The hard part of this site is that it asks for two kinds of chemistry at once. The target, a DUF2513 domain-containing protein from Gammaproteobacteria, offers a helical surface where leucine, isoleucine, methionine, alanine and phenylalanine side chains want to be covered. Asparagines, glutamines and charged residues sit right beside them, and a nearby loop exposes backbone that wants hydrogen-bonding partners. A binder has to bury the greasy part without stranding the polar part. Every structure and every effect on binding described here is computed, not measured at the bench.

Target sequence: MSDNIKKFDELVARIFEKLYSEFPKQVVLNPCELMDCEGEPSTDCAGGFIDPLSKEENEFFSYTLSWLYESGYLIGKFGGAWNSRMTLSLQGLQLLKSVPSSVESNETLGEQLKDAVKKGSKESAANLVREALNANNIMNLLASVFN

Starting binder, a 94-residue minibinder: SNEEVVGENENFRVRLVRQARVAGYFAYKVRVKDLRDGGTYEVIAMISAKDRFGSRIMKRYNERGEEEPFYISNEDFLEIQRMLKEVAKRLRDQ

Folding the sequences together gives this model.
Amino acid sequence: MSDNIKKFDELVARIFEKLYSEFPKQVVLNPCELMDCEGEPSTDCAGGFIDPLSKEENEFFSYTLSWLYESGYLIGKFGGAWNSRMTLSLQGLQLLKSVPSSVESNETLGEQLKDAVKKGSKESAANLVREALNANNIMNLLASVFN
Amino acid sequence: SNEEVVGENENFRVRLVRQARVAGYFAYKVRVKDLRDGGTYEVIAMISAKDRFGSRIMKRYNERGEEEPFYISNEDFLEIQRMLKEVAKRLRDQ
């Protein structure tokens, strides 16, 4: 599996979990927290911003967030890696409220992501996200076909 | 109309519009009438091959059949989703 696709799924899981847990609050997203990167944003002696992320990390977070925003999963203000303030869109919230098909189970995808993130299970969280995004693509196709 | 009522409770009545199997998913479209105000939601639901149920509310029509902007409370969304999950079980068994 491509390393960037796995990293993407893992990051999306962290973003979705955070926004689900905070819904409906518009959240200032912290890329260091969400990517488990060391360091904190700071300023130099002249008041200039010191980004704790490498260029590659900053771009990856920004591109991932931009993709979620432009794909309609998030609403709010996109401002790159450090200046974005987001919450889940209707589509994003409805996706995270999906449940196992068993009639007796009410554990939403959002709750499953929270558990996986809490346990540090990056593979489990990434798998949940991959399946959810695939299902949502099919839902978009169905919206056209059922027209 | 030949739309069959496939679910009803004190708040909502669900009518089946059509169903399909796409890419290993079982899917169906319903109209969900809100019995409290006469409005109707158009909803698509599906069960994935990996045993997950999800739904998306596409549109809302007022009691005159005119499309209108909508909000849906979390409580109403989850109630409708529970009803549709029950409907999905019966439709797969047919």

In the starting model, the binder lays a sheet across the target's C-terminal helix. Binder A20, V22, Y25, A27, I44 and M46 cover target residues such as I138, M139, L142 and F146. Binder R56, on strand 5, rests against target Q91 and M139 and hydrogen-bonds to Q91, N136 and N140. The binder's helix adds N74 and F77 near target K97, and F70, in the loop before it, meets target L90. Each design below is compared with the working design, meaning the best one so far.

The first design combines Y25F + R52M. Y25, on strand 3, rests against target I138, while R52, on strand 5, only grazes target P100 and S101. The pair ranks worse, so the starting binder remains the working design. F25 still covers I138 and M52 still brushes P100. Both substitutions remove polar character, which may be the cost, but the pair can't say which one matters.

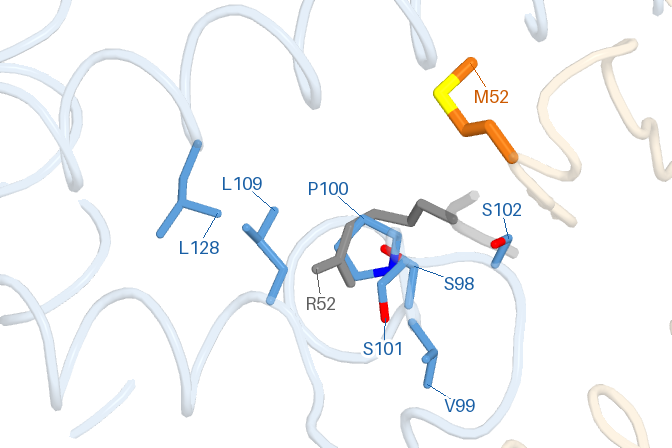
Close-up of R52M, with the old side chain in gray, the new one in orange and target residues including P100, S101 and L128 in blue. In every panel, a dashed line is a polar contact in that particular model; the text goes by what most predictions agree on, which may be fewer bonds.

Next comes I44K + R56V. I44, on strand 4, sits against target M139, A143 and F146; R56 makes the polar contacts described above. This design ranks far worse and is dropped. The model no longer settles on a placement it trusts, so there are no new contacts to read. A plausible reading is that a charge lands among greasy residues while a polar cluster loses its partner, though the two effects can't be separated here.

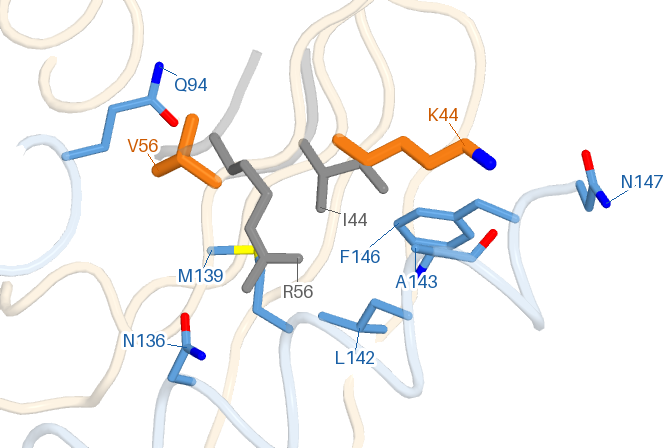
Close-up of I44K and R56V, laid onto the earlier design's pose, with target residues including N136, M139, L142 and F146.

Y25K + K89Y returns to the tyrosine over target I138 and adds a change at K89, a helix residue with no lasting target contact. The modelled interface deteriorates, and the working design stays put. K25 still lies against I138, and binder Q81 picks up target S98, but V22 loses L142 and R56 loses M139. Lysine is probably a poorer cover for isoleucine than an aromatic ring is, although K89Y could contribute.

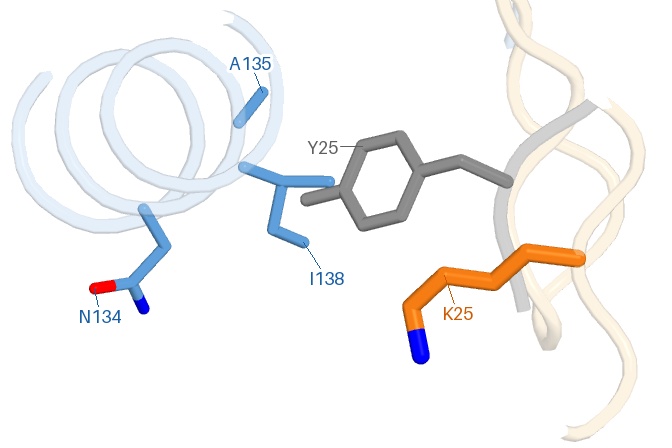
Close-up of Y25K, with target residues N134, A135 and I138.

R18N + F77A trims two larger side chains. R18, on strand 2, lies along target F146, and F77, on the helix, covers target Q94 and K97. The design ranks about level with the working design, which is kept. N18 still meets F146, A77 reaches nothing steadily, and V22 gains L141. The contacts don't show why losing the phenylalanine costs so little; that edge may simply contribute modestly.

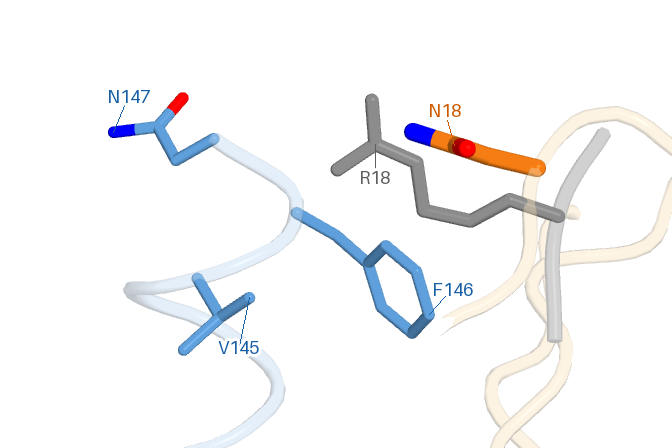
Close-up of R18N, with target residues V145, F146 and N147.

Y25K + A27I pairs the lysine with a larger side chain on the same strand, where A27 nestles against target L142 and F146. The result ranks far worse, and the working design is unchanged. No trustworthy placement survives. Y25K ranks less badly beside K89Y, so the added bulk of isoleucine is a reasonable suspect, but that is an inference from different pairings rather than a clean test.

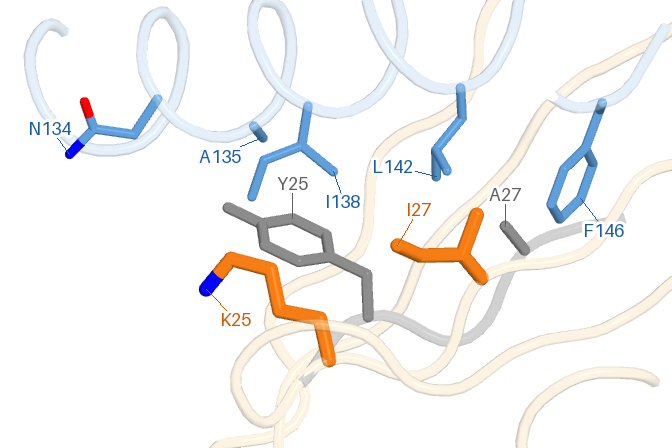
Close-up of Y25K and A27I, with target residues including I138, L142 and F146.

S55E + R56S changes neighbours on strand 5. S55 only skims target M139; R56 is the arginine bonded to target Q91, N136 and N140. This one also ranks far worse and is not carried forward. The predicted pose is lost. Serine is polar but much shorter than arginine, so it probably can't replace that reach, while the new glutamate may add trouble of its own.

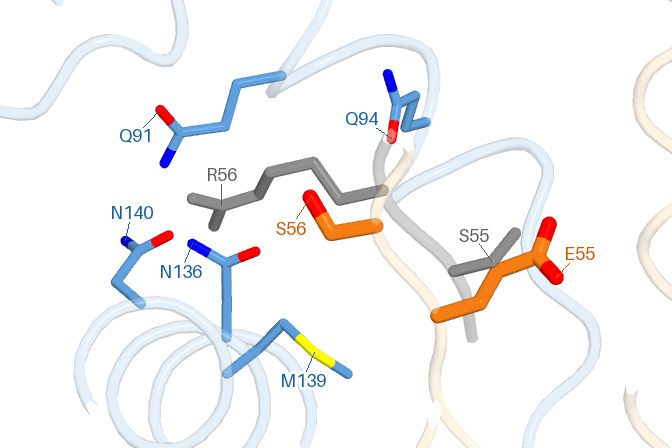
Close-up of S55E and R56S, with target residues including Q91, N136, M139 and N140.

R56V + F77N tests the same arginine alongside the helix phenylalanine that covers target Q94 and K97. Again the modelled interface deteriorates by a large margin, and the working design holds. No confident contacts remain for either residue. Since F77A is tolerated beside R18N, the loss of R56's charge and polarity looks like the likelier problem, without being proven.

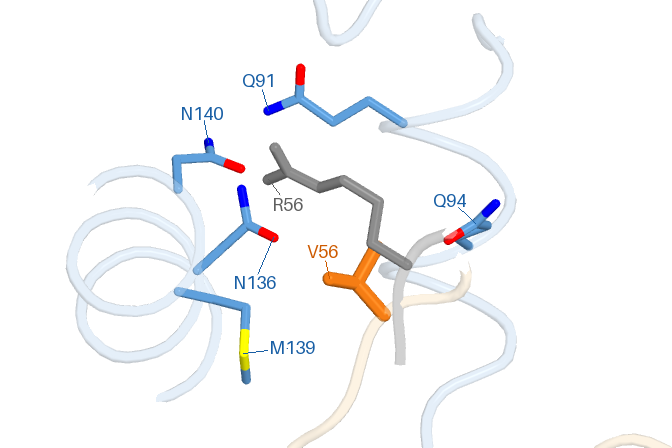
Close-up of R56V, with target residues including Q91, N136, M139 and N140.

S55I + K85L puts greasy side chains at two lightly used places: S55 skims target M139, and K85, on the helix, brushes target V99, S102 and V103. This design ranks better and becomes the working design. Direct contact hardly grows: I55 still skims M139, L85 touches only V103, and V22 gains L141. A more greasy edge may suit these neighbours, but the contacts explain little, and the credit belongs to the pair.

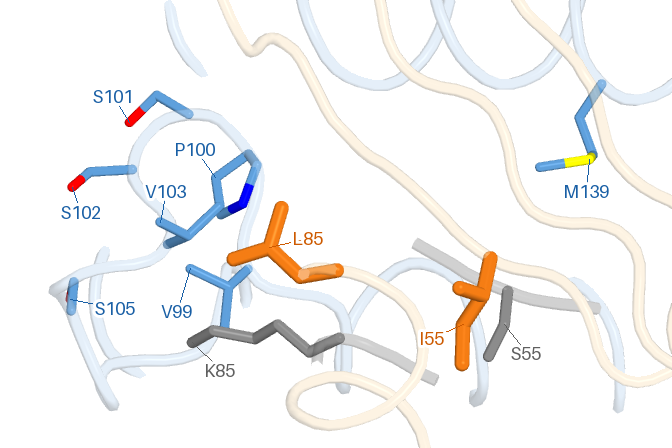
Close-up of S55I and K85L, with target residues including V99, S102, V103 and M139.

I44K + R52Y now starts from that new background. I44 covers target M139, L142, A143 and F146, and R52 here forms a salt bridge with target E131. The substitutions rank far worse, and the working design is retained. The model finds no reliable pose. Lysine in a greasy pocket is a likely fault, and tyrosine also gives up the charge that pairs with E131.

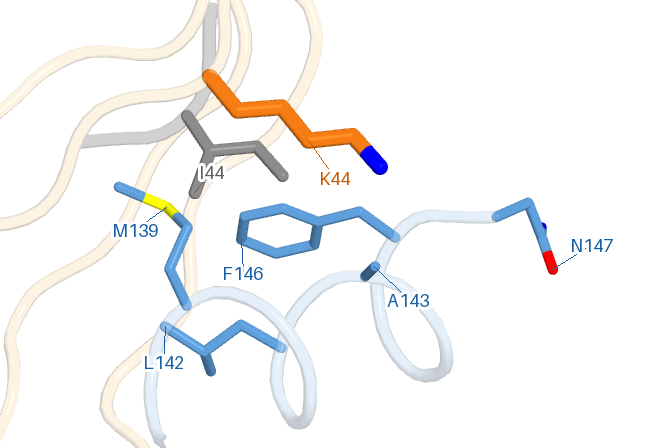
Close-up of I44K, with target residues including M139, L142, A143 and F146.

I72E + F77Y works at the helix end of the interface. I72, in a loop, hydrogen-bonds to target K97 through its own backbone, and F77 covers target Q94 and K97. The outcome is about even, so nothing is carried forward. E72 keeps the backbone bond and adds a salt bridge to K97; Y77 hydrogen-bonds to the backbone of Q94 and also reaches S98. Exposed polar contacts like these often pay for themselves only partly, which may be why the extra bonds bring no predicted gain.

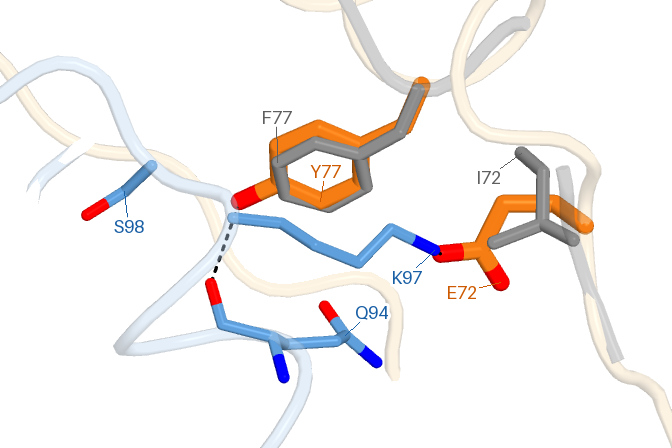
Close-up of I72E and F77Y, with target residues Q94, K97 and S98.

R52V + R56I removes both strand 5 arginines: the one paired with target E131, and the one that lies against Q91 and M139 while bonding to N136 and N140. Far worse is where it ranks, and the working design stays. No dependable pose remains. Valine and isoleucine can't supply the charge or hydrogen bonds of arginine, which probably leaves the target's polar residues unsatisfied.

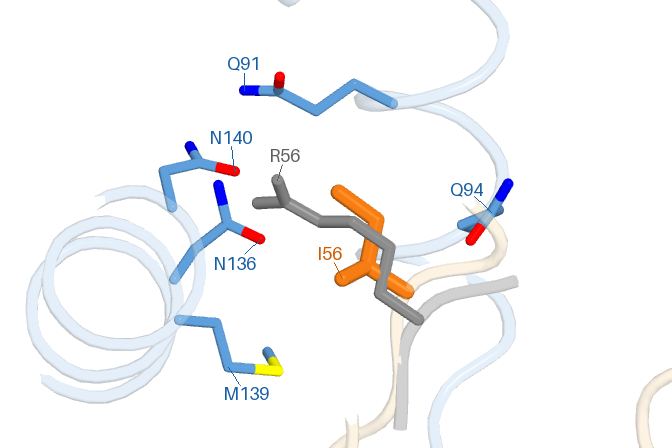
Close-up of R56I, with target residues including Q91, N136, M139 and N140.

R18E + F70Y reverses a charge and adds a hydroxyl. R18 lies along target F146 and hydrogen-bonds to its backbone; F70 sits against target L90. The pair ranks worse and is set aside. E18 still touches F146 but loses the bond, Y70 still covers L90, and M58 gains A143. The negative charge at position 18 may be unwelcome, as neutral asparagine is tolerated there in another pairing, but F70Y could share the blame.

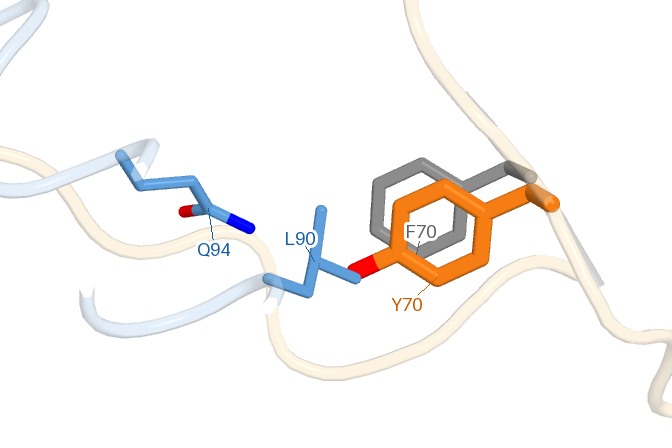
Close-up of F70Y, with target residues L90 and Q94.

G54W + I55M changes two adjacent strand 5 residues, both of which only skim target M139. The modelled interface improves, and this becomes the working design. W54 now spreads over target L95, S98, P100, L109, E131, A132 and A135, while M55 lightly touches S98 and M139. Elsewhere, R18 gains a hydrogen bond to the backbone of V145, K29 gains one to the backbone of F146, and A23 meets I138. The large aromatic surface is the likeliest source of the gain, although I55M comes along with it.

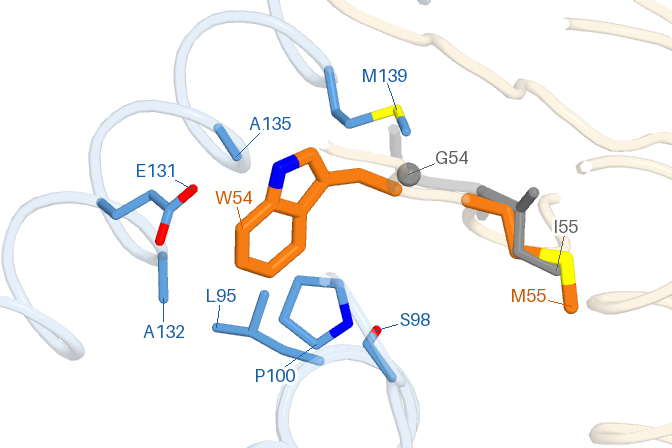
Close-up of G54W and I55M, with target residues including L95, P100, E131 and A132.

F77W + Q81H modifies two helix residues. F77 covers target Q94 and K97; Q81 lies against S98 and V99 and hydrogen-bonds to the backbone of V99. The design ranks about the same, and the working design is kept. W77 holds its contacts and adds a bond to the backbone of K97, H81 keeps its bond to V99 but leaves S98, and I57 loses Q94. These small gains and losses may cancel.

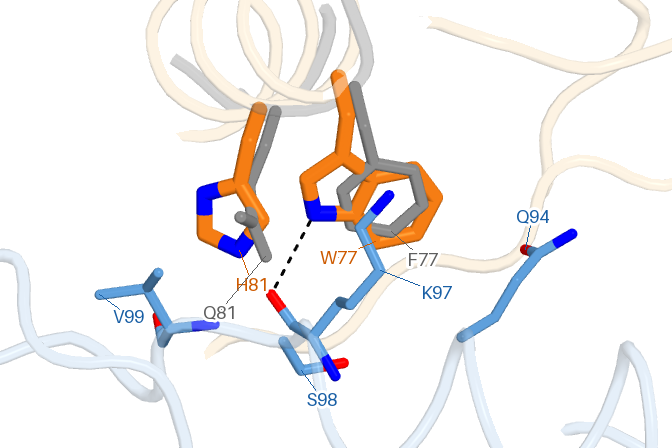
Close-up of F77W and Q81H, with target residues Q94, K97, S98 and V99.

R18H + I44T touches both sides of target F146. R18 lies against it and hydrogen-bonds to the backbone of V145 and F146; I44 covers M139, L142, A143 and F146. There is no real change in rank, so these substitutions aren't adopted. H18 still meets F146 without the bonds, and T44 keeps all but A143. Threonine is small and uncharged, which may be why it is tolerated where lysine appears not to be.

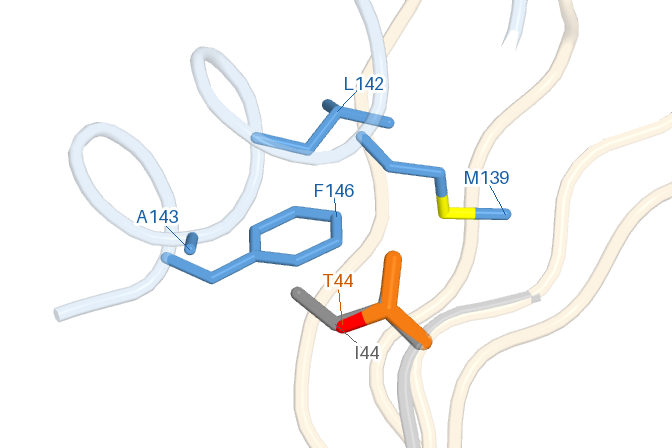
Close-up of I44T, with target residues M139, L142, A143 and F146.

Y28F + F77T removes a hydroxyl from strand 3 and most of an aromatic side chain from the helix. Y28 just grazes target F146, while F77 covers Q94 and K97. This design ranks worse, leaving the working design in place. F28 still grazes F146, but T77 has no steady partner, R56 loses its contact with Q91, and Q81 loses S98. Less covering surface at position 77 may contribute, though F77A is tolerated in an earlier pairing, so that can't be the whole story.

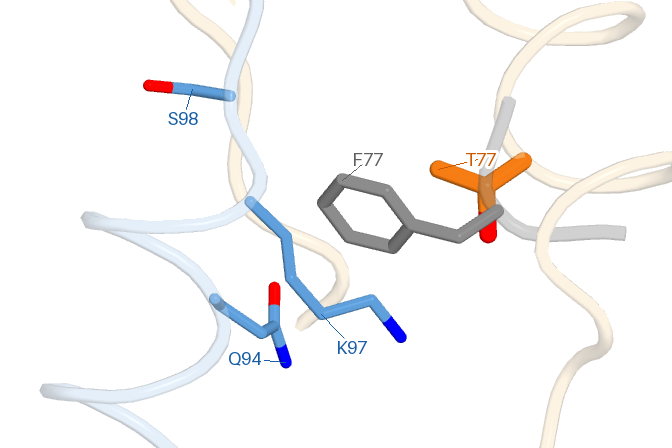
Close-up of F77T, with target residues Q94, K97 and S98.

K29L + R82H trades away two positive side chains. K29, on strand 3, rests against target F146 and hydrogen-bonds to its backbone; R82, on the helix, brushes N106. The predicted ranking is about unchanged, and the working design carries on. L29 still covers F146 without the bond, and H82 grazes S105 and N106. Leucine's greasy surface may compensate for the lost polar contact.

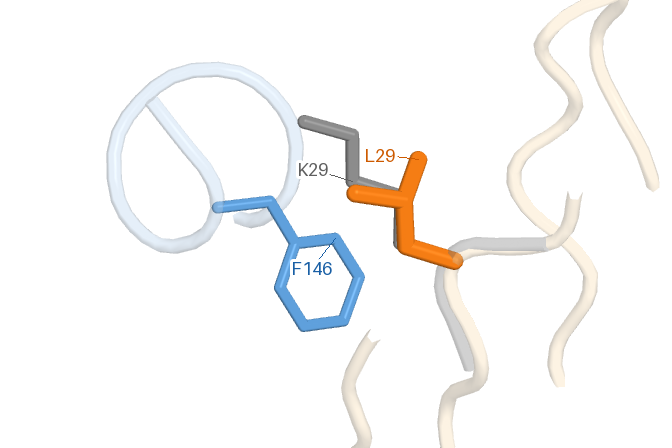
Close-up of K29L, with target residue F146.

M58E + L85A swaps a greasy strand 5 residue that skims target A143 for a charged one, and shortens a helix leucine that has no steady partner. The design ranks better and is adopted. E58 still skims A143, and A85 now brushes S102 and V103. W54 gains M139 and R56 gains a hydrogen bond to the backbone of M139, while A27 and I44 lose F146 and K29 loses its bond to that residue's backbone. The contacts cut both ways and don't settle the reason, nor does the pair show which substitution helps.

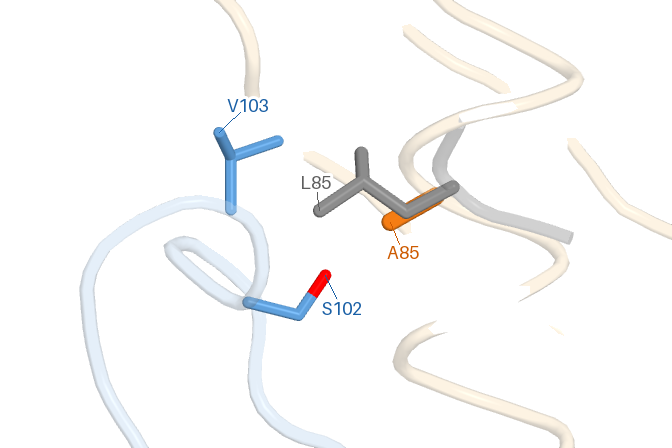
Close-up of L85A, with target residues S102 and V103.

That last working design is the best overall, and it ranks far better than the starting binder. It carries G54W, S55M, M58E and K85A relative to the start.

Final binder sequence: SNEEVVGENENFRVRLVRQARVAGYFAYKVRVKDLRDGGTYEVIAMISAKDRFWMRIEKRYNERGEEEPFYISNEDFLEIQRMLAEVAKRLRDQ

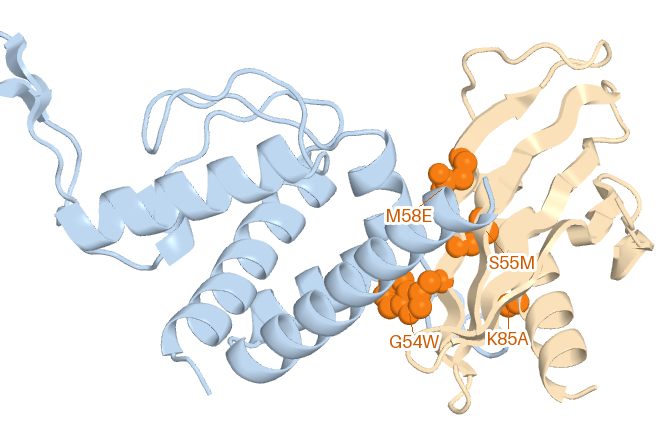
The whole final complex, with the target in pale blue, the binder in pale orange and the side chains that differ from the start shown as orange spheres.

What does this target want from a binder? The predictions favor a greasy sheet surface over the target's C-terminal helix: in the final model, binder V22, A23, Y25, A27, I44 and M46 cover I138, M139, L142 and their neighbours. Position 44 seems to need an uncharged side chain; isoleucine works and threonine holds level in its pairing, while both designs with lysine collapse. Position 25 looks best left as tyrosine, and position 27 probably best left small, though neither is tested alone.

The most consistent signal is at position 56. Every design that replaces this arginine, whether with valine, serine or isoleucine, ranks far worse, always with a partner substitution. In the final model it bonds to N136, N140 and the backbone of M139, so a long, positively charged side chain is what the predictions favor there. R52 probably deserves the same care: it pairs with E131 and bonds to S101, and no design that replaces it ranks better, though each also changes something else important.

At position 54, the predictions favor a broad aromatic, since tryptophan covers a wide patch from L95 to M139. Position 55 accepts isoleucine or methionine in improving pairs. Positions 58 and 85 sit at the margin, where glutamate and alanine arrive together in a better design, so treat them as a joint result.

Around F146, R18 has some freedom: asparagine and histidine hold level in their pairings, but glutamate appears in a worse one. K29 also tolerates leucine alongside R82H. At position 77, tyrosine and tryptophan hold level, as does alanine, while threonine and asparagine appear in worse designs with other changes, so an aromatic is a sensible default rather than a strict need.

Above all, the predictions advise against putting a charge into the greasy center or taking arginine away from the asparagines, and they suggest that extra hydrogen bonds at the rim don't guarantee a better design.